An arginine stood at the end of a target strand, just ahead of an alanine-glycine turn, offering a binder both a positive charge and a long side chain to lie against. It belonged to a type II toxin-antitoxin system mRNA interferase toxin of the RelE/StbE family, from Verrucomicrobiota. The binder was an antibody Fv. Nothing was measured experimentally; all structures and binding effects were computed predictions.

Target sequence: MLIDLSKRFRTRIRAFPKSRRREIARVIDAVRDGFGAPHLHSGLGIRRLQGNYFACRAGLKLRLVFRARAGVLYFITAGNHDEVEAFMKSL

Starting Fv: VH: DVQLKQSGPGLVQPSQSLSITCTVSGFSLTDYVVHWVRQSPGKGLEWLGVIMADGRKAYNAAFISRLTISKDNSKSQVFFKMNSLQANDTGIYYCGRVNDHEVIAYWGQGTSVTVSS VL: DIQMTQTTSSLSASLGDRVTISCRASQDVYGELNWYQQKPDGTVKLLIYYANKLNSGVPSRFSGSGSGTDYSLTISNLEQEDIATYFCQQLLVFPATFGGGTKLEIK

Backbone model:
């Protein structure tokens, strides 16, 4: 799998402390390596939101939203449960 | 008009390398992704790898040790090189461009490759 | 890797028939499923993308359906030019994978 990060995603994660950004990067790498292997999904909290949009967990309250298509995982935004829900409604 | 024209040797000795050039026209390699796919009697259609518009690559794990995909954007050429060919590598090799939906839609004419013993 | 299975390897039908070709994925591909036609001369053509979207220039007698792991290609009003082998393909994740193909012959 290949990883792309949107401008919105990069802007969103710049607001986090360095330690949180490192955890996010580790989660992105784990999603890259585990996506498409259902036996690895449970540790990552990967859930389908709608269509080819997914969320995964990056800590207790943070979720990463990504799209999966054509071998690319495109990370779009990050937020808590309510922020992710609001983002999906704005699509 | 979108075209992918393939060239390269059709007969290869065992353990030798296969080189295929996919020459494209009607589009820029800086804008579109190109995949490589082969068809063999034993395994049917197999995806071999991809080169992205930005030059990033991905390979099928079964071929990653002996396959190199590269391109020259200014010459509109994509290069396929696979080392250490054996009899089961006999087949038809295709390059293919994605459409605007990221689906392989424009196929080269194919390069028939025979690995003789 | 995601395995794609077409259990019917060959199919015979008459002109004007409606035929359905099945494809099963080893896991959910979320509609990221394409159908290809390969003519006897080796020419490959995209028919259907994203499970049910008709590619430009493809006759409307071709249609696709399905979701999850189960997908189908339907050819209504079969014509002589439809003699070919039909492949499903997932392109959700790398490696892209193809079904084994279904060869369609006219009785």

Binder residues were marked H: or L: for the heavy or light chain, and target residues had no prefix. Numbering ran sequentially along each chain, following no antibody scheme.

At the start, that arginine, R69, lay against L:E32 and L:Y50. CDR-L3 hydrogen-bonded to the turn at A70 and G71 and covered nearby nonpolar residues, while CDR-H2 met the strand from L2 to D4. Each trial was made on, and compared with, the best design so far, called the working design.

Trial 1 was the binder carrying L:L91F and L:L92V, which was predicted to bind far less well than the working design. These CDR-L3 leucines had made backbone hydrogen bonds to A70 and G71 respectively, with L:L91 also resting on A70 and L:L92 on F35 and A68. The variant had no reliable pose. A bulkier ring beside a shorter, beta-branched side chain may have disturbed the loop's fit.

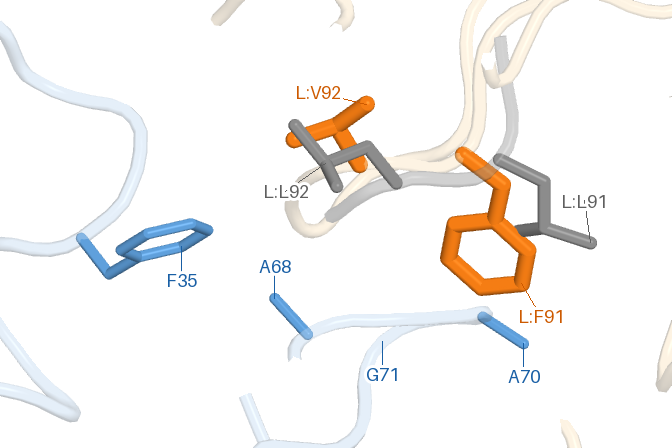
L:L91F and L:L92V overlaid on the earlier pose near F35, A68, A70 and G71, with old side chains gray, new ones orange and target residues blue. Here and below, any dashes link polar atoms that lie close in one sampled model; a bond that most other predictions lack is treated as absent in the text.

In trial 2, what H:M52F, H:E102V, L:Y30F and L:F94L did was sharply reduce predicted binding. H:M52 had touched L2, H:E102 had grazed A70, L:Y30 had lain on R48 and F54, and L:F94 had covered L2, A70 and G71. No dependable complex emerged. Reshaping two partners of L2 at once was a possible cause, though no swap could be singled out.

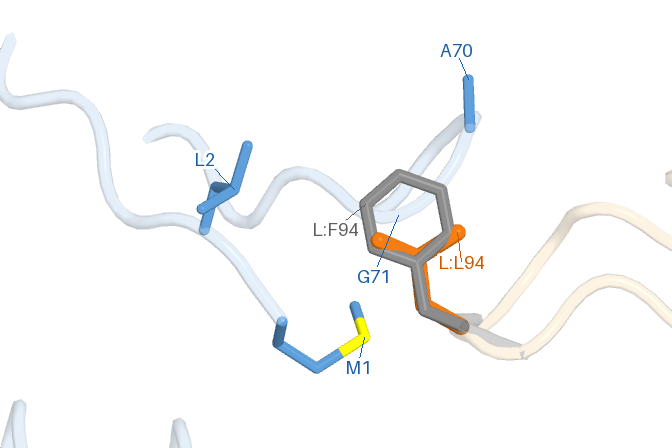
L:F94L overlaid on the earlier pose beside M1, L2, A70 and G71.

After L:Y30H, L:E32L, L:Y50F and L:L92F in trial 3, the predicted affinity was far lower. L:E32 in CDR-L1 had formed a salt bridge with R69, and L:Y50 in CDR-L2 a hydrogen bond, and neither new side chain could supply those bonds. The other swaps altered the residues facing R48 and F54, and F35 and A68. The variant's placement was uncertain, so the loss of polar partners for R69 was only a plausible explanation.

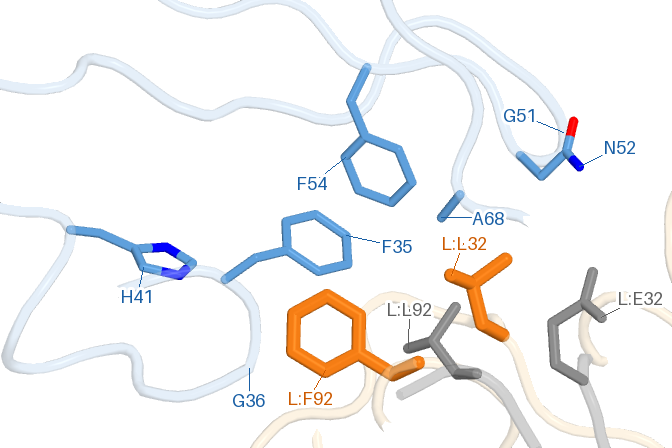
L:L92F and L:E32L with F35, N52, F54 and A68 among the target residues drawn.

Trial 4 carried L:Y30E and L:L92E, and fell far short of the working design in modelled binding. A glutamate might in principle have paired with R48, but no convincing pose appeared. The tyrosine and leucine had covered F54, F35 and A68, nonpolar surfaces that probably offered little in return for stripping water from two carboxylates.

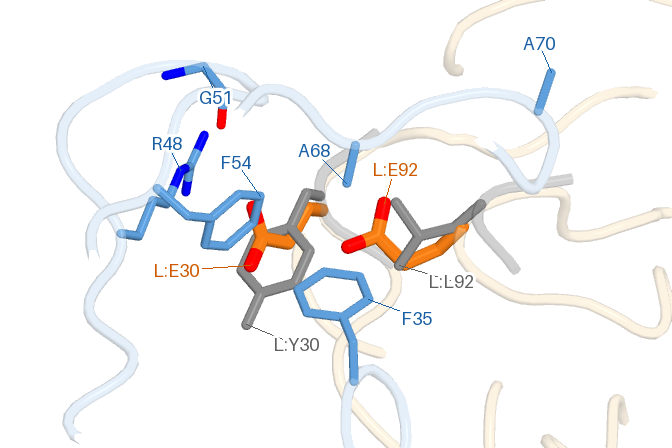
L:L92E and L:Y30E on the earlier pose, near F35, R48, F54 and A68.

What L:E32D and L:F94M did in trial 5 was cut predicted binding steeply. Aspartate kept the charge that had paired with R69 but shortened its reach, and methionine put a flexible chain where a flat ring had met L2, A70 and G71. The pose was unresolved. Keeping charge and hydrophobicity was apparently not enough when the shapes changed.

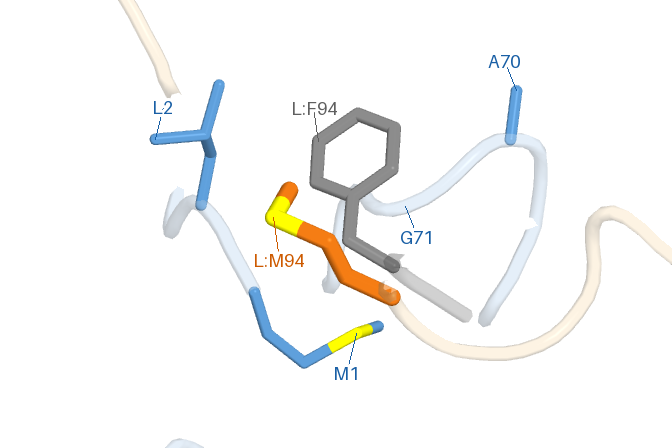
L:F94M on the earlier pose, with M1, L2, A70 and G71.

After L:Y30H and L:V93I in trial 6, the computed affinity was much lower. Histidine offered R48 and F54 a smaller, more polar ring, while isoleucine added a carbon where valine had touched M1 and F35. The binder could not be placed with confidence, so this trial alone could not separate lost packing from crowding.

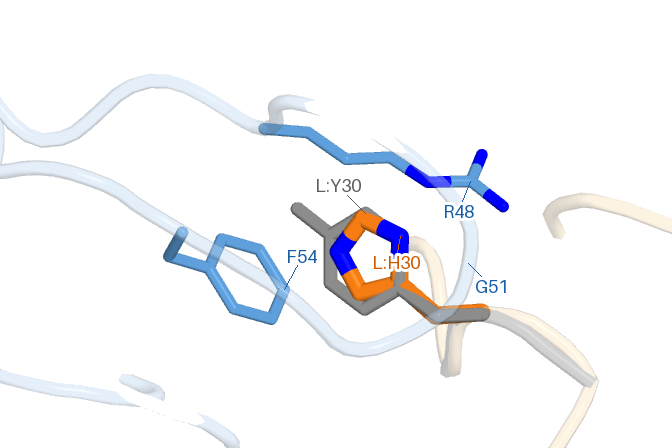
L:Y30H set on the earlier pose beside R48, G51 and F54.

Trial 7 was the binder with H:R56H and L:E32M, which was predicted to underperform the working design by a wide margin. H:R56 had hydrogen-bonded to the I3 backbone and paired with D4, while L:E32 had paired with R69. No trustworthy pose remained, perhaps because a short, mostly neutral histidine and an uncharged methionine took a salt bridge from each chain.

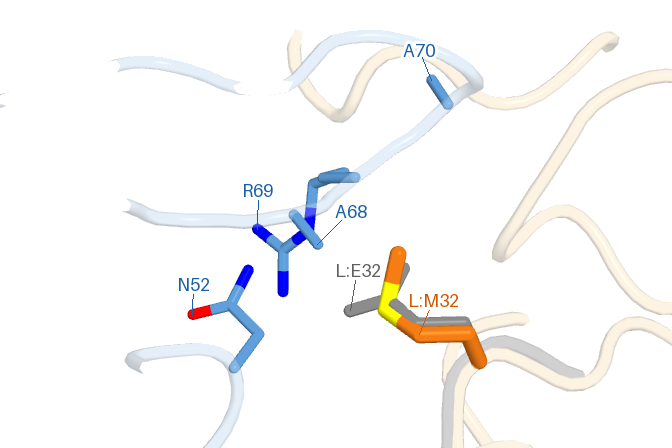
L:E32M set on the earlier pose beside N52, A68, R69 and A70.

In trial 8, the effect of H:M52V and L:F94T was a large drop in predicted binding. Both original residues had pressed on L2, and the phenylalanine also on A70 and G71. The smaller replacements probably left that hydrophobic patch poorly covered, although there was no settled pose to check.

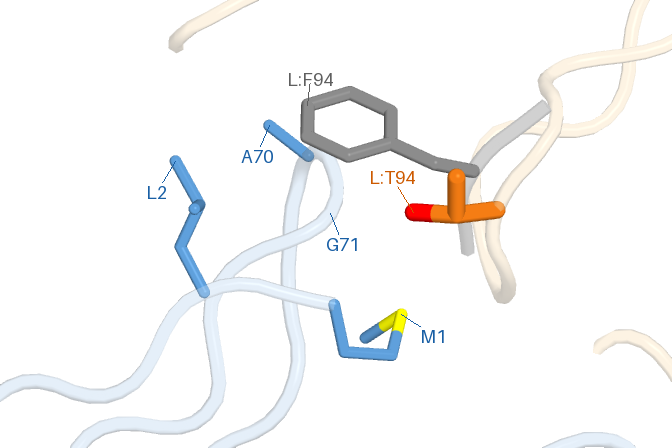
L:F94T overlaid on the earlier pose near M1, L2, A70 and G71.

After L:Y30D and L:L92V in trial 9, the expected affinity was far lower. Aspartate removed the ring that had lain on R48 and F54, and valine shortened the reach toward F35 and A68. The new contacts could not be read reliably, but as in trial 4, a poorer fit against the two target phenylalanines seemed likely.

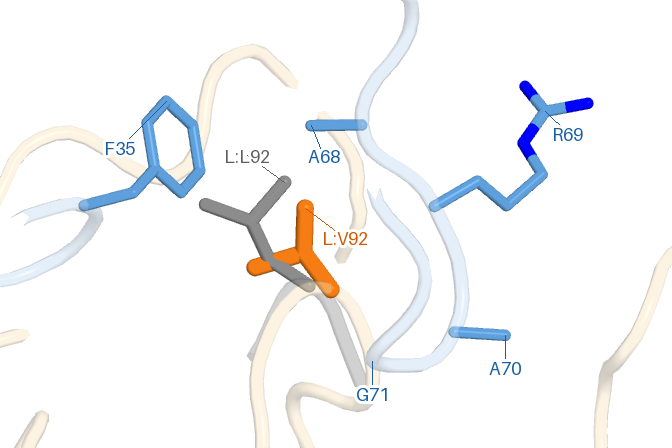
L:L92V on the earlier pose, with F35, A68, R69, A70 and G71.

Trial 10 carried H:A105E and L:V93I, and outperformed the working design in predicted binding. L:I93 met M1 and F35 just as valine had, possibly filling that nonpolar space more fully. Position H:105 in CDR-H3 had no lasting target contact before or after, and the credit could not be divided. The result did suggest that L:Y30H had been the likelier problem in trial 6. Both swaps entered the working design, its first changes.

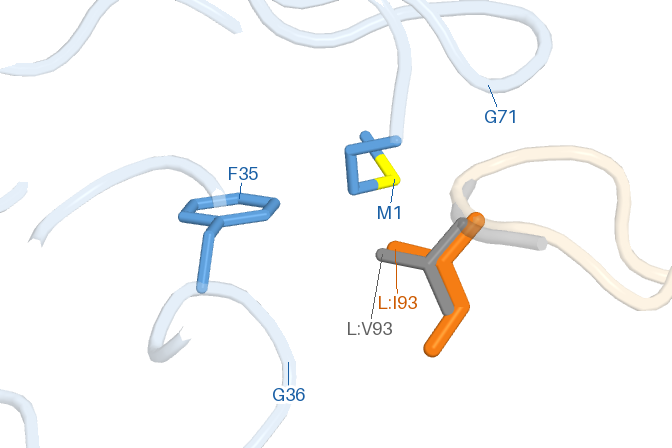
L:V93I beside M1, F35, G36 and G71.

What H:R56D, L:Y50D, L:L92Y and L:I93Y did in trial 11 was greatly weaken modelled binding. H:R56D turned the partner of D4 into a like charge, and L:Y50D removed a ring from R69. Two tyrosines also replaced the compact aliphatic residues on F35. Repulsion and crowding were both plausible, but no clear pose was available to distinguish them.

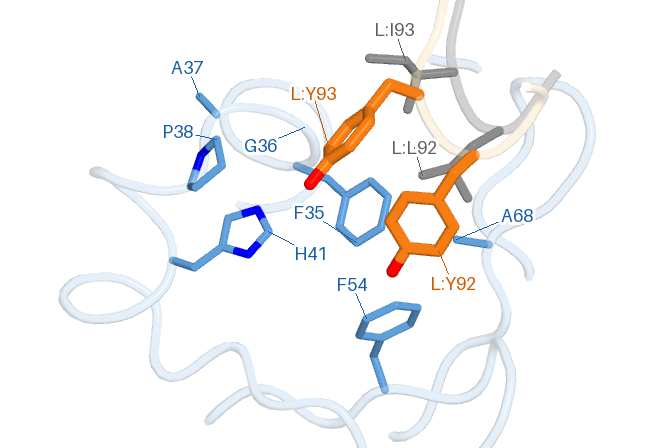
L:L92Y and L:I93Y on the earlier pose, near F35, P38, H41, F54 and A68.

After H:M52F, L:Y30K, L:L92V and L:I93T in trial 12, the predicted affinity was much lower. The swaps stiffened a partner of L2, put a positive charge at the position facing R48, and shrank both CDR-L3 side chains on F35. The binder found no definite position, and any of these changes could have contributed.

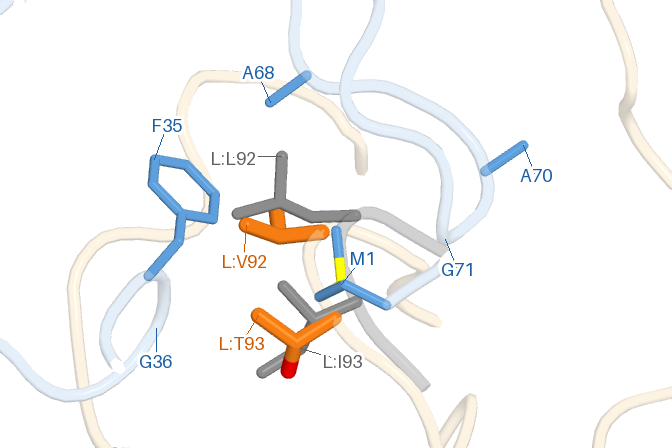
L:L92V and L:I93T on the earlier pose, near M1, F35, A68 and G71.

Trial 13, the binder carrying L:Y50I and L:F94W, trailed the working design badly in computed binding. Isoleucine could not reproduce the tyrosine's hydrogen bond to R69, and tryptophan may have been too large for the space by L2, A70 and G71. The pose was again uncertain. Smaller and larger replacements for L:F94 had now fared poorly, suggesting a close shape match, though each had come with other swaps.

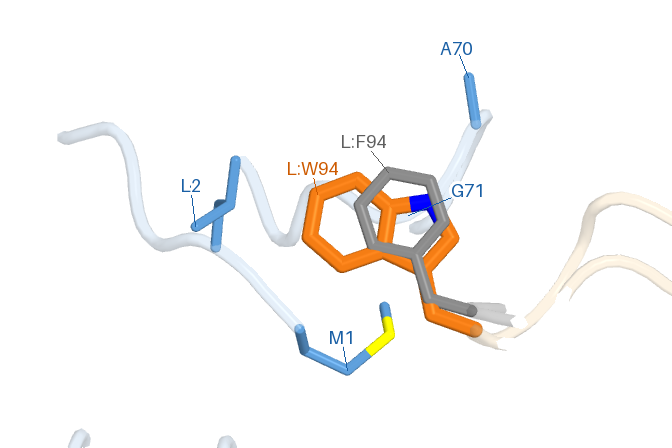
L:F94W set on the earlier pose beside M1, L2, A70 and G71.

In trial 14, what H:D31K, H:A58P, H:E102D and L:Y50R did was boost predicted binding. H:E102 in CDR-H3 had only brushed R67, R69 and A70, whereas the shorter H:D102 formed a salt bridge with R69 and rested on A70. H:P58 in CDR-H2 brought its nonpolar ring against L2, where alanine had made no steady contact. Position H:31 in CDR-H1 stayed out of the interface.

There were apparent costs as well. L:R50 gave up the tyrosine's hydrogen bond and packing and put a positive charge near R69, and L:E32 lost its salt bridge to that arginine. The new heavy-chain contacts may have outweighed these losses, but no swap was tested alone. All four were carried forward.

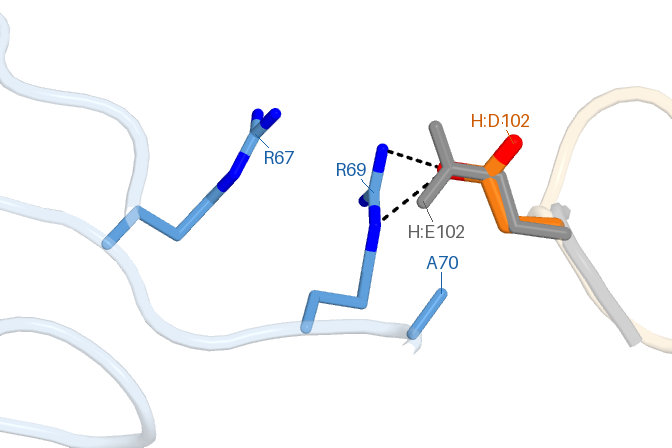
H:E102D beside R67, R69 and A70.

After H:H101D and L:G31D in trial 15, the modelled affinity was far lower. Position H:101 in CDR-H3 only skimmed R69 as either residue, and L:D31 in CDR-L1 gained a salt bridge with R48 where glycine had held no steady contact. The contacts did not explain the loss, and neither swap was kept.

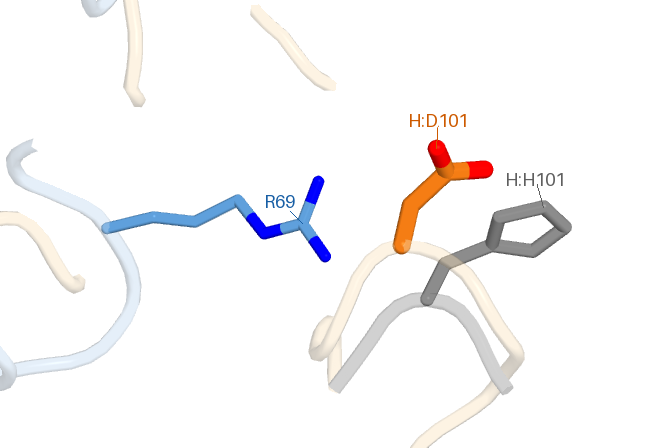
H:H101D next to R69.

Trial 16 was the binder carrying H:T30S and H:D100P, which was predicted to bind better than the working design. Neither position, in CDR-H1 and CDR-H3 respectively, engaged the target consistently before or after, so direct contacts gave no explanation. Proline might have restrained the loop bearing H:D102, or removing a negative charge might have helped. Both swaps joined the working design.

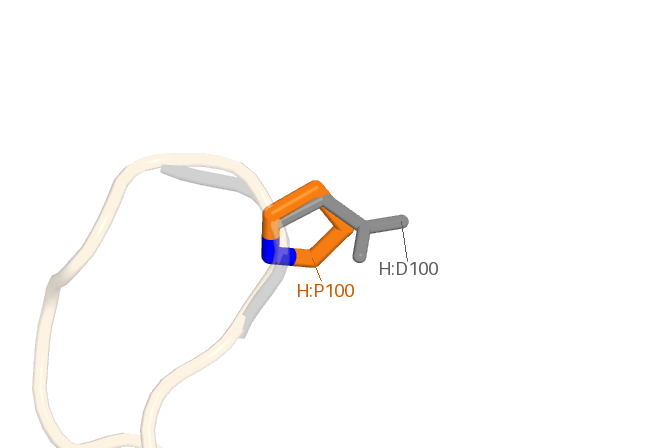
H:D100P, with no target residue close enough to be drawn.

What H:H101D and L:L33N did in trial 17 was reduce predicted binding severely. H:H101 had made only glancing contact with R69, and L:L33 had no persistent target partner, yet the variant lacked a credible pose. That CDR-L1 leucine usually points into the antibody core, so a polar asparagine may have unsettled the loop. H:H101D, shared with trial 15, was also a suspect.

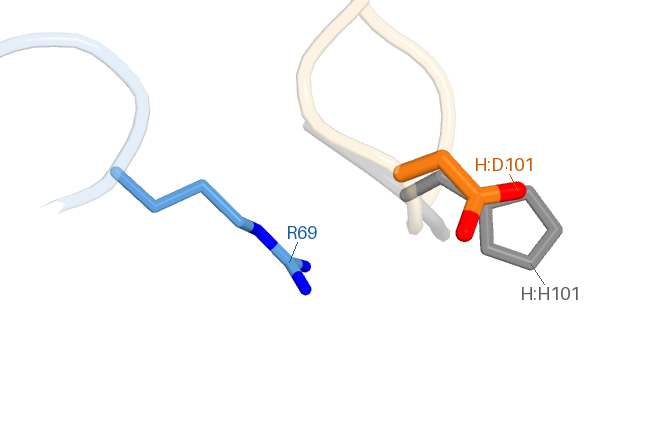
H:H101D with the target's R69.

After H:H101D and L:G31D in trial 18, now made on the updated working design, the predicted affinity was again far lower. L:D31 once more paired with R48, and H:D101 grazed R69 as histidine had. This time L:E32 also lost its hydrogen bond to N52 and its packing on R69. Replacing a flexible glycine may have strained CDR-L1, or the added acids may have repelled L:E32 and H:D102. The pair was not kept.

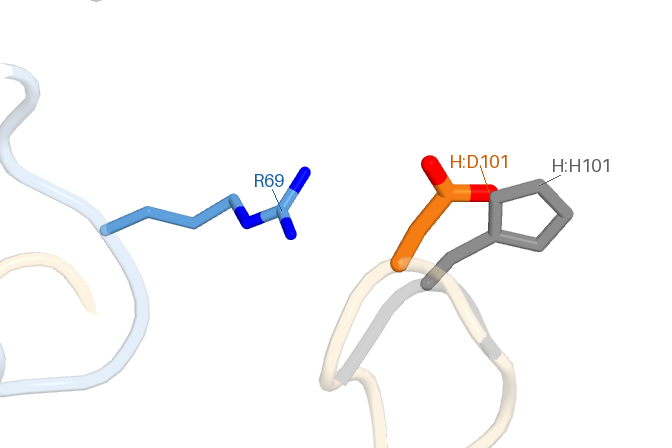
H:H101D drawn alongside R69.

The best design overall came from trial 16 and was predicted to bind far better than the start, with a confidently modelled interface. It carried H:T30S, H:D31K, H:A58P, H:D100P, H:E102D, H:A105E, L:Y50R and L:V93I.

Final Fv: VH: DVQLKQSGPGLVQPSQSLSITCTVSGFSLSKYVVHWVRQSPGKGLEWLGVIMADGRKPYNAAFISRLTISKDNSKSQVFFKMNSLQANDTGIYYCGRVNPHDVIEYWGQGTSVTVSS VL: DIQMTQTTSSLSASLGDRVTISCRASQDVYGELNWYQQKPDGTVKLLIYRANKLNSGVPSRFSGSGSGTDYSLTISNLEQEDIATYFCQQLLIFPATFGGGTKLEIK

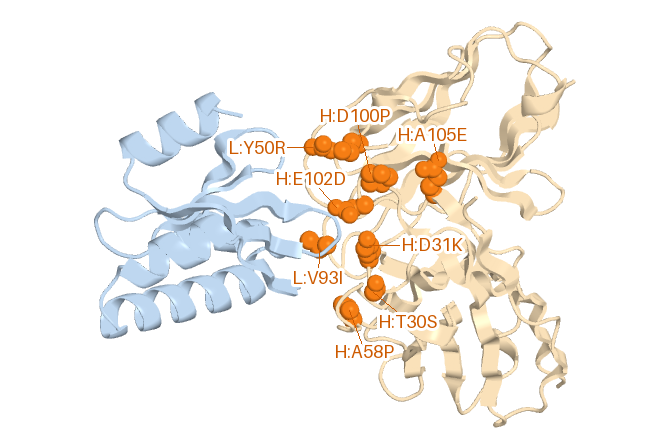
The whole final complex, with the target pale blue, the binder pale orange and side chains that differ from the start as orange spheres.

The predictions favored a hydrophobic CDR-L3 bonded backbone to backbone with A70 and G71. That meant leucines at L:91 and L:92, isoleucine at L:93 against M1 and F35, and phenylalanine at L:94 over L2 and the turn. In CDR-L1, the best design kept tyrosine at L:30 on R48 and F54, and glutamine at L:27 on the G36 backbone and P38, although the latter was never varied. In CDR-H2, methionine at H:52 and proline at H:58 gave L2 nonpolar cover, while arginine at H:56 touched L2 and bonded to I3 and D4.

Around R69, the favored arrangement was an aspartate at H:102 for the salt bridge and a glutamate at L:32 lying against the arginine and hydrogen-bonding to N52. Like charges remained at L:R50 near R69 and H:D54 near D4, tolerated but not shown to help. The predictions disfavored combinations that reshaped L:Y30, L:L91, L:L92 or L:F94, replaced H:M52, H:R56 or L:E32, or included H:H101D, even when its partner swap gained a salt bridge. Because every trial changed several residues, these preferences were firmer for the combinations than for any single swap.